# Side-chain changes in a minibinder against a DNA methyltransferase domain

The target was the DNA binding domain of 6-O-methylguanine DNA methyltransferase from Micrococcaceae.

Target sequence: MRTEYVEAVLALARLIPPGRVLAYGDLAELLGVGGPRQIGAVMSRYGSSVPWWRVLRASGQPPRCHEGRAREHYLAEDTPLHRGGEDAAECRVRMAAARWQPDDAAWDRIARLARQAAGTADVGSAPAVRGDEGNVSAP

Starting binder sequence: MRRRRAGLTNREWWQRTAPLRNRMDDDISYAERNQGVTFDDEDDFAHAVYGLSIDELALRELAEQ

Co-folded model of the target and the binder:
């Protein structure tokens, strides 16, 4: 998985404000590349340094294996939760109430991250990185 | 940004389709709580219930309203 893609996913997760969430598919939609499985793989492997509890399943269920810790964060951030999760494993975020709606400044950042995830960020100048001289592919 | 979105920018598409996604998430949550059926995301729900991708369902909803 490309470093630029991983970094874009993590940076996007960092933009989500306290008390707001996105589903895995939402991150893929905002970046315009990849799918919820690729987002989940990035979050599982590299997500410990970002607010990982704010990225969850479309059902409102927290990331697997971290439900209790995610619940603590949701309570601390006043994240909207469904009632009736008396079973500790059944914590659910109310997605319609909690889904992040980015403001203008966030949209500028998301647009840059989407270009980075696609591998087109900051490529207007085609620097010769490889040193192969015989390749005729357009930069 | 490379997905088909009826000529809308990614921002316009996200903003105009957000109510549909919010309703679908409520429906997904209801199905899981009351019927034990799980879905990974809105696109899986749209395929299972409507036979359409989330993008196709969103285009249909926008055209009707």
């Amino acid at each position: 998985m490309r470093t630029e893609y991983v970094e874009a996913v993590l940076a996007l997760a960092r933009l989500i404000p306290p008390g707001r969430v996105l589903a895995y598919g939402d991150l893929a939609e905002l970046l315009g590349v990849g799918g919820p499985r690729q987002i989940g793989a990035v979050m599982s492997r590299y997500g410990s340094s970002v607010p990982w509890w704010r990225v969850l399943r479309a059902s409102g269920q927290p990331p697997r294996c971290h439900e209790g810790r995610a619940r603590e964060h949701y309570l601390a951030e006043d994240t909207p939760l469904h009632r009736g999760g008396e079973d500790a494993a059944e914590c659910r975020v109310r997605m319609a109430a909690a889904r992040w709606q980015p403001d203008d400044a966030a949209w500028d950042r998301i647009a840059r991250l989407a270009r980075q995830a696609a591998g087109t960020a900051d490529v207007g100048s085609a620097p010769a990185v490889r040193g192969d001289e015989g390749n005729v592919s357009a930069p | 940004m490379r997905r088909r979105r009826a000529g809308l920018t990614n921002r316009e598409w996200w903003q105009r389709t957000a109510p549909l996604r919010n309703r679908m998430d409520d429906d997904i949550s209801y199905a899981e709580r009351n019927q034990g059926v799980t879905f990974d995301d809105e696109d899986d729900f749209a395929h299972a219930v409507y036979g359409l991708s989330i993008d196709e369902l969103a285009l249909r909803e926008l055209a009707e309203q």

Every structure and every shift in binding described here was computed rather than measured.

## Design 1: I28V

When the binder underwent I28V, its complex was predicted to form less readily. Ile28, in the binder's first helix, had rested against target Ser59. Valine is one carbon shorter and may have fitted less well, but no reliable pose emerged to show this. The starting design remained the incumbent.

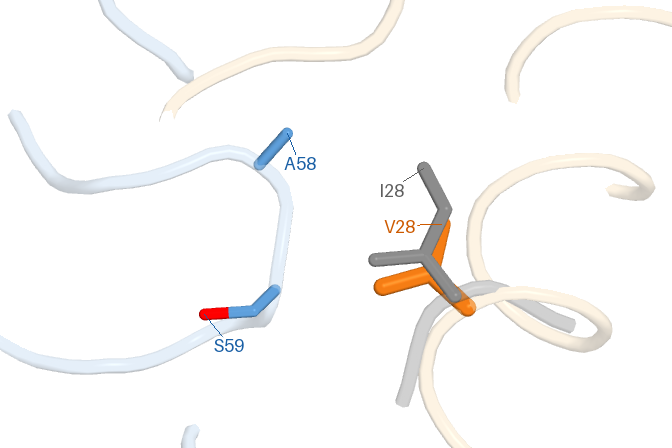
I28V beside target Ala58 and Ser59, with the old side chain in gray, the new one in orange and target residues in blue. Only one of the repeated predictions is pictured each time, with dashes for its possible hydrogen bonds; the text follows the consensus of the predictions, so the two can differ.

## Design 2: R11F/D40M

R11F/D40M amounted to a predicted downgrade and was dropped. Binder Arg11, in the first helix, had lain against target Trp107 and formed a salt bridge with target Asp104, which phenylalanine cannot do. The binder's loop residue Asp40 had only grazed target Ala58. The new complex could not be modelled confidently, and neither change could be blamed alone.

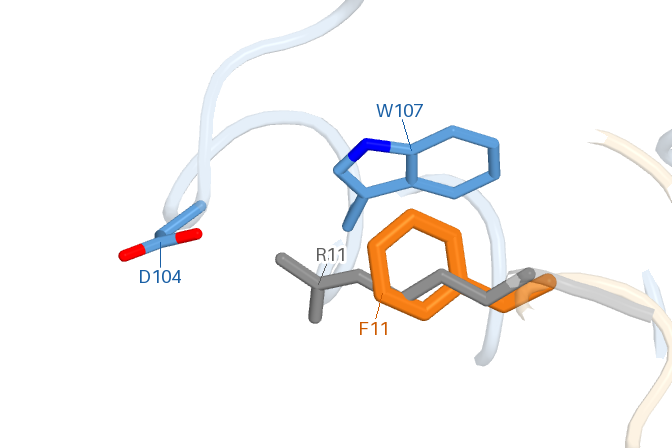
R11F with target Asp104 and Trp107.

## Design 3: W14F/Q15E/A18R/D41N

The W14F/Q15E/A18R/D41N substitutions enhanced predicted affinity and were carried forward. In the binder's first helix, Phe14 kept tryptophan's packing against target Asp26, Leu30 and Trp107 but gave up Leu22, Glu29 and Arg99. Where alanine had merely brushed target Gln101, the longer binder Arg18 hydrogen-bonded to it and to the backbone of target Arg99, despite nearing the like-charged target Arg20.

Binder Glu15 and the loop residue Asn41 stayed marginal to the interface, and binder Glu32 lost its hydrogen bond to target Ser59. The joint result did not reveal each change's share.

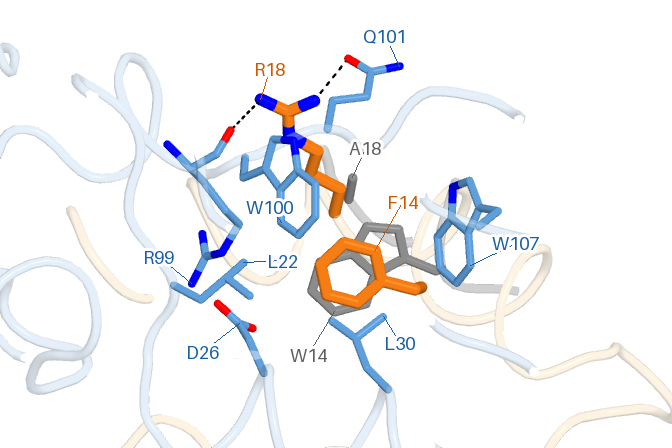
W14F and A18R among target Asp26, Leu30, Arg99, Gln101 and Trp107.

## Design 4: F45Y

Relative to the incumbent, F45Y was predicted to bind better, and it was kept. Neither ring at this position in the binder's second helix made lasting contact with the target, so the contacts did not explain the gain.

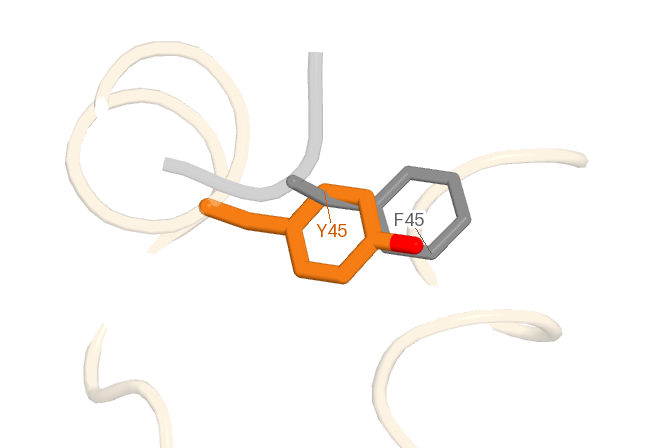
F45Y, with no target residue near enough to be drawn.

## Design 5: R11Y

The binder was changed by R11Y, and predicted binding was impaired. Tyrosine still lay against target Trp107 but lost the salt bridge to target Asp104. Binder Arg5 gained contacts with target Glu29, evidently without compensating. The positive charge therefore seemed to matter, and the binder kept Arg11.

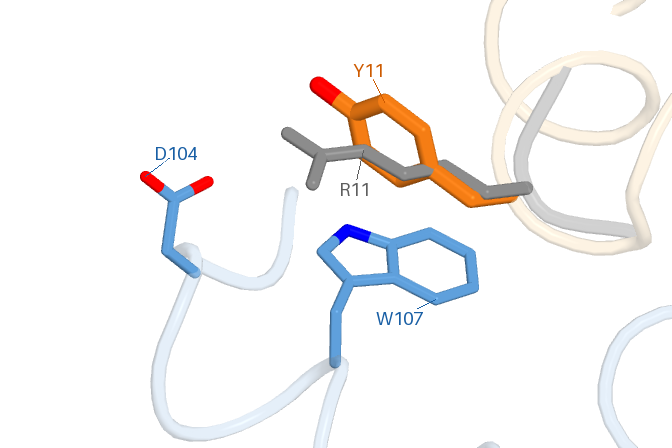
R11Y with target Asp104 and Trp107.

## Design 6: F14W

With F14W, the complex was expected to form less readily. Restoring tryptophan recovered the packing against target Leu22, Glu29 and Arg99, so broader contact was no guarantee of improvement. This reversal isolated binder position 14 and suggested that the smaller ring better suited the patch around target Leu30 and Trp107. Phenylalanine stayed.

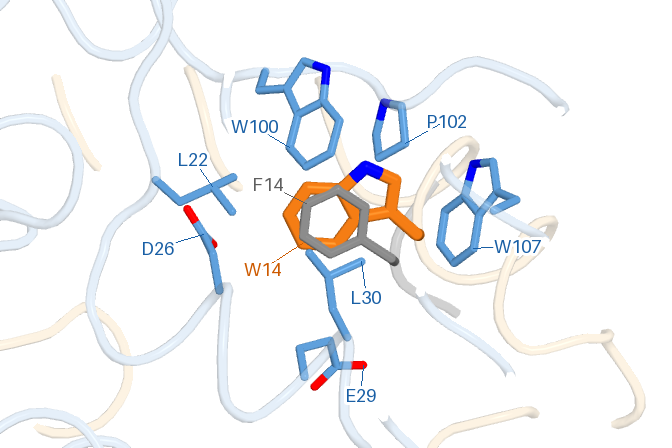
F14W among target Leu22, Asp26, Glu29, Leu30 and Trp107.

## Design 7: D55L

D55L proved a large downgrade to predicted binding and was discarded. Asp55, in the binder's third helix, had sat near target Glu29, so removing its charge might have eased a repulsion. Instead, the binder could no longer be placed with confidence. The old contact did not account for the loss.

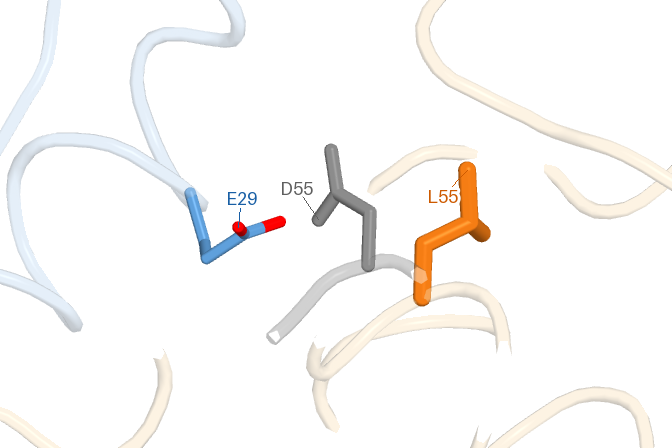
D55L near target Glu29.

## Design 8: D25S

The D25S substitution greatly enhanced computed affinity, giving a new incumbent. Asp25, in the binder's first helix, had formed a salt bridge with target Arg99. Serine replaced this with a hydrogen bond, stayed against target Met95 and hydrogen-bonded to the backbone of target Ala58. A small hydroxyl side chain, able both to donate and to accept, may have suited this spot better than a carboxylate.

Nearby, binder Arg21 gained a backbone hydrogen bond with target Arg99. Binder Ser29 settled against target Arg92, which lost its salt bridge with binder Glu32.

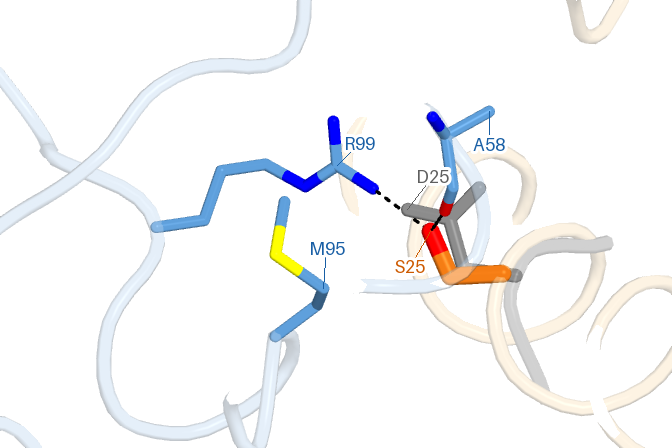
D25S with target Ala58, Met95 and Arg99.

## Design 9: R33D/N41E

Compared with the incumbent, R33D/N41E was predicted to bind far worse and was set aside. In the binder's first helix, Asp33 turned a like-charge approach to target Arg92 into a salt bridge, while binder Glu41 kept the loop against target Pro36. The pose shifted, however, so an attractive local pairing may have come at the expense of the overall fit. Neither change was tested alone.

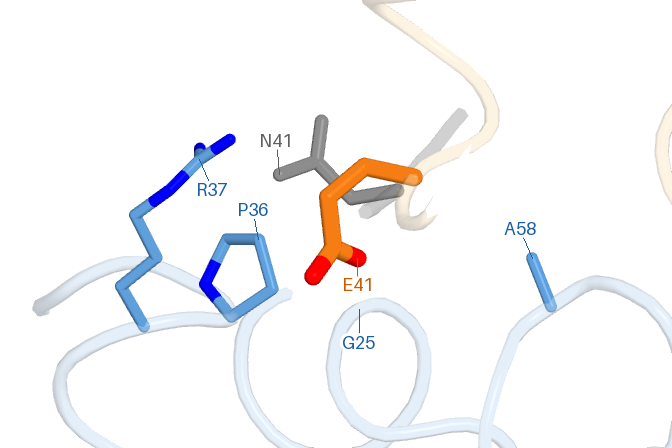
N41E near target Gly25, Pro36, Arg37 and Ala58.

## Design 10: R2I/R21E

The binder received R2I/R21E, and a predicted impairment followed. Its Arg2, in the opening loop, and Arg21, in the first helix, had each formed a salt bridge with target Glu29. Binder Ile2 made no persistent contact, while Glu21 paired with target Arg99 but approached the like-charged target Asp26. Binder Arg18 also traded its hydrogen bonds with target Arg99 and Gln101 for a salt bridge with Asp26. Any of these losses could have contributed, and the incumbent stood.

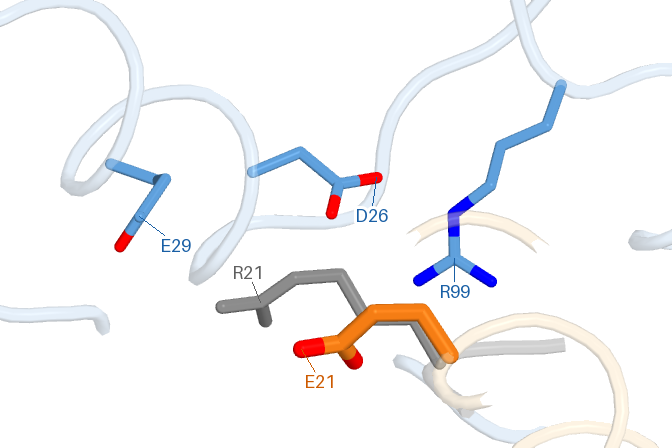
R21E with target Asp26, Glu29 and Arg99.

## Design 11: I28V

When I28V was applied to the current incumbent, the modelled complex again formed less readily. Valine still touched target Ser59, but binder Arg18 lost its hydrogen bond to target Gln101, and binder Ser29 its packing against target Arg92. Isoleucine, which was retained, may have helped to seat the whole helix.

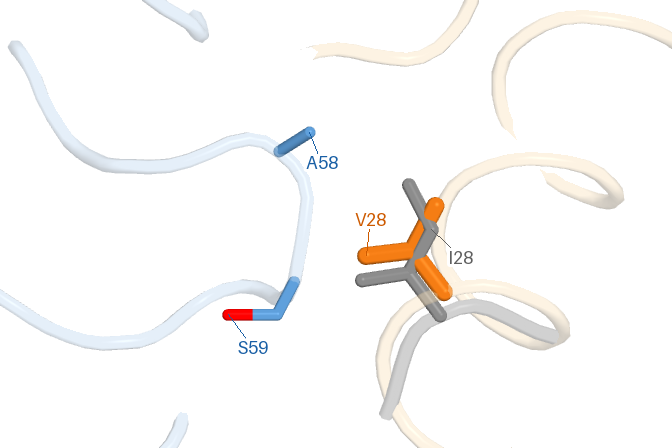
I28V with target Ala58 and Ser59.

## Design 12: F14H/R18Y/R21K/N22D

F14H/R18Y/R21K/N22D represented a large predicted downgrade and was rejected. Along the binder's first helix, His14 hydrogen-bonded to target Glu29 but ceased packing against Asp26, and binder Tyr18 lost the hydrogen bond to target Gln101. Binder Lys21 formed salt bridges with target Asp26 and Glu29 while nearing the positive Arg99. Binder Asp22 gave up asparagine's hydrogen bond to target Arg99 and its close fit against Ala96. The new polar contacts apparently did not repay the losses, though no single cause was isolated.

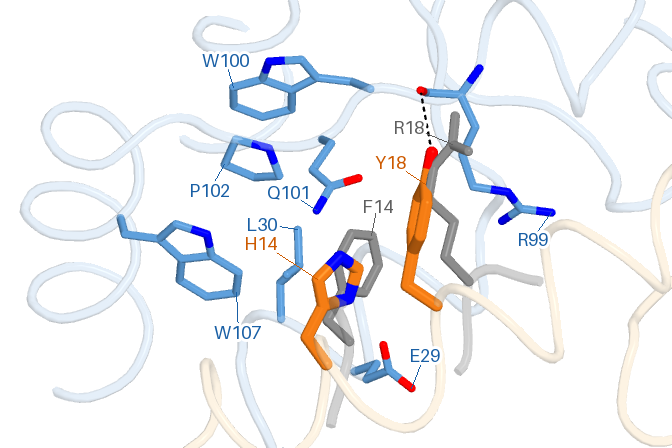
F14H and R18Y among target Glu29, Leu30, Arg99, Gln101 and Trp107.

## Design 13: S29V/H47E

The S29V/H47E substitutions raised predicted affinity and joined the incumbent. In the binder's first helix, Val29 lost serine's hydrogen bond to target Arg92 but nestled against both that residue and target Ser59. Binder Glu32 regained its salt bridge with target Arg92, and binder Asp40 gained packing against target Arg57 and a backbone hydrogen bond with Ala58. Position 47, in the binder's second helix, had no stable contact before or after. Valine's nonpolar packing was thus a plausible explanation, but an unproven one.

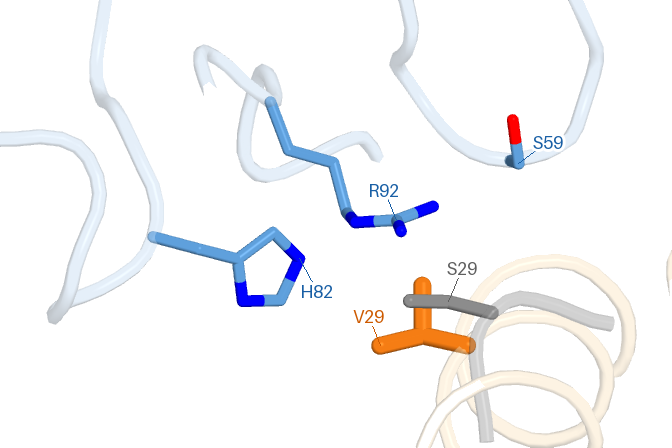
S29V with target Ser59, His82 and Arg92.

## Design 14: I28V

Relative to this incumbent, I28V was once more expected to bind worse and was not adopted. Contact with target Ser59 persisted, and some charge pairings even looked more favorable, but binder Asn10 lost its hydrogen bond to the backbone of target Leu30. Again the cost seemed to arise farther along the helix.

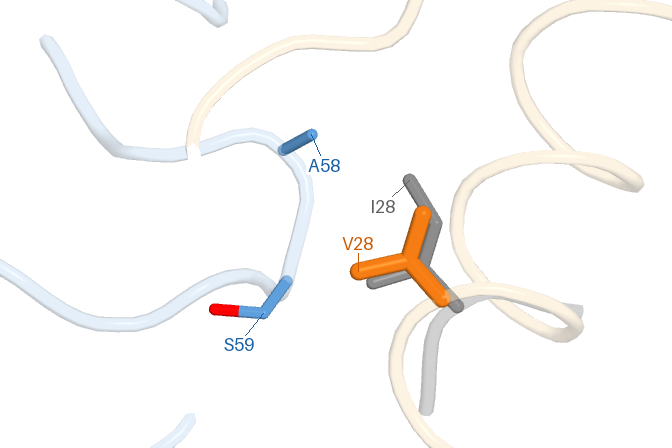
I28V next to target Ala58 and Ser59.

## Design 15: S53T

The binder was changed by S53T, with no net effect on predicted binding. Neither serine nor threonine at this loop position engaged the target steadily, which was consistent with the result. Serine was retained.

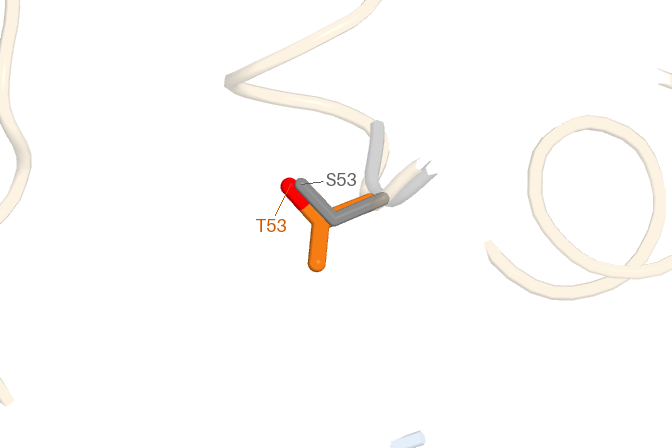
S53T, with no target residue close enough to appear.

## Design 16: N22Y

With N22Y, the complex was predicted to form about as readily, so the incumbent stood. Binder Tyr22 stayed against target Ala96 and replaced asparagine's hydrogen bond to target Arg99 with packing. Binder Arg18 and Ser25 also lost their hydrogen bonds to that arginine. The ring's added surface may have offset these losses.

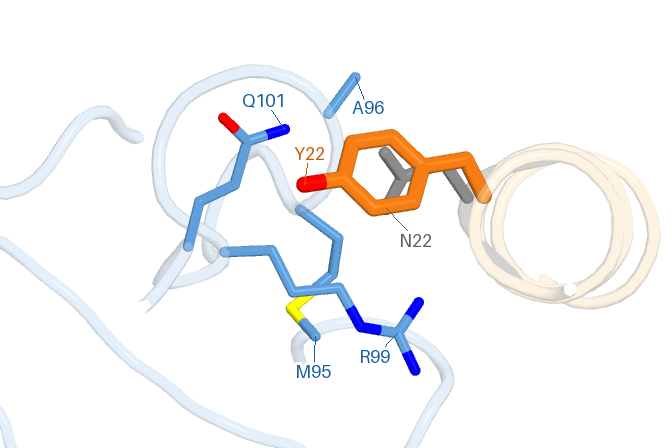
N22Y with target Met95, Ala96, Arg99 and Gln101.

## Design 17: R18P/R21F/D40L/D43N

R18P/R21F/D40L/D43N was a large downgrade to computed binding and was discarded. No dependable pose was obtained, leaving only the old contacts to interpret. Binder Arg18 had hydrogen-bonded to the backbone of target Arg99, and proline also tends to disrupt helices. Binder Arg21 and Asp40 had formed salt bridges with target Asp26 and Arg64, respectively, which nonpolar replacements cannot make. Asp43, in the binder's second helix, had leaned on target Pro36. These effects could not be separated.

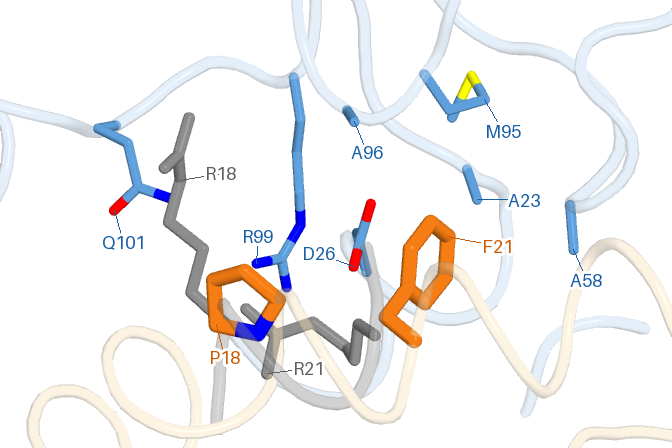
R21F and R18P near target Asp26, Ala96, Arg99 and Gln101.

## The overall best: W14F/Q15E/A18R/D25S/S29V/D41N/F45Y/H47E

Design 13 was the best overall. It was predicted to bind far better than the start, through a confidently modelled interface.

Final binder sequence: MRRRRAGLTNREWFERTRPLRNRMSDDIVYAERNQGVTFDNEDDYAEAVYGLSIDELALRELAEQ

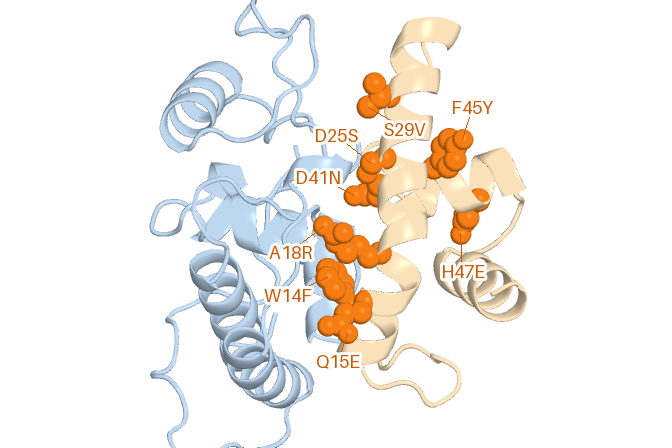
The final complex, with the target in pale blue, the binder in pale orange and side chains that differ from the start as orange spheres.

The predictions favored an interface carried mainly by the binder's first helix. Single changes gave the firmest guidance: arginine at 11 to pair with target Asp104, phenylalanine over tryptophan at 14 against target Leu30 and Trp107, serine over aspartate at 25 between target Ala58 and Arg99, and isoleucine over valine at 28. Binder position 22 accepted asparagine or tyrosine. Binder Tyr45 and Asp55 were also preferred, for reasons the contacts did not reveal.

Combined changes gave more tentative support to binder arginines at 18, near target Arg99 and Gln101, and at 21, near the acidic target Asp26 and Glu29. The same held for a small nonpolar valine at 29 against target Ser59 and Arg92, and aspartate at 40 facing target Arg57 and Arg64. The predictions disfavored designs that replaced the binder's interface arginines with aromatic or acidic residues, or its Asp55 with leucine, even where the change removed an apparent repulsion.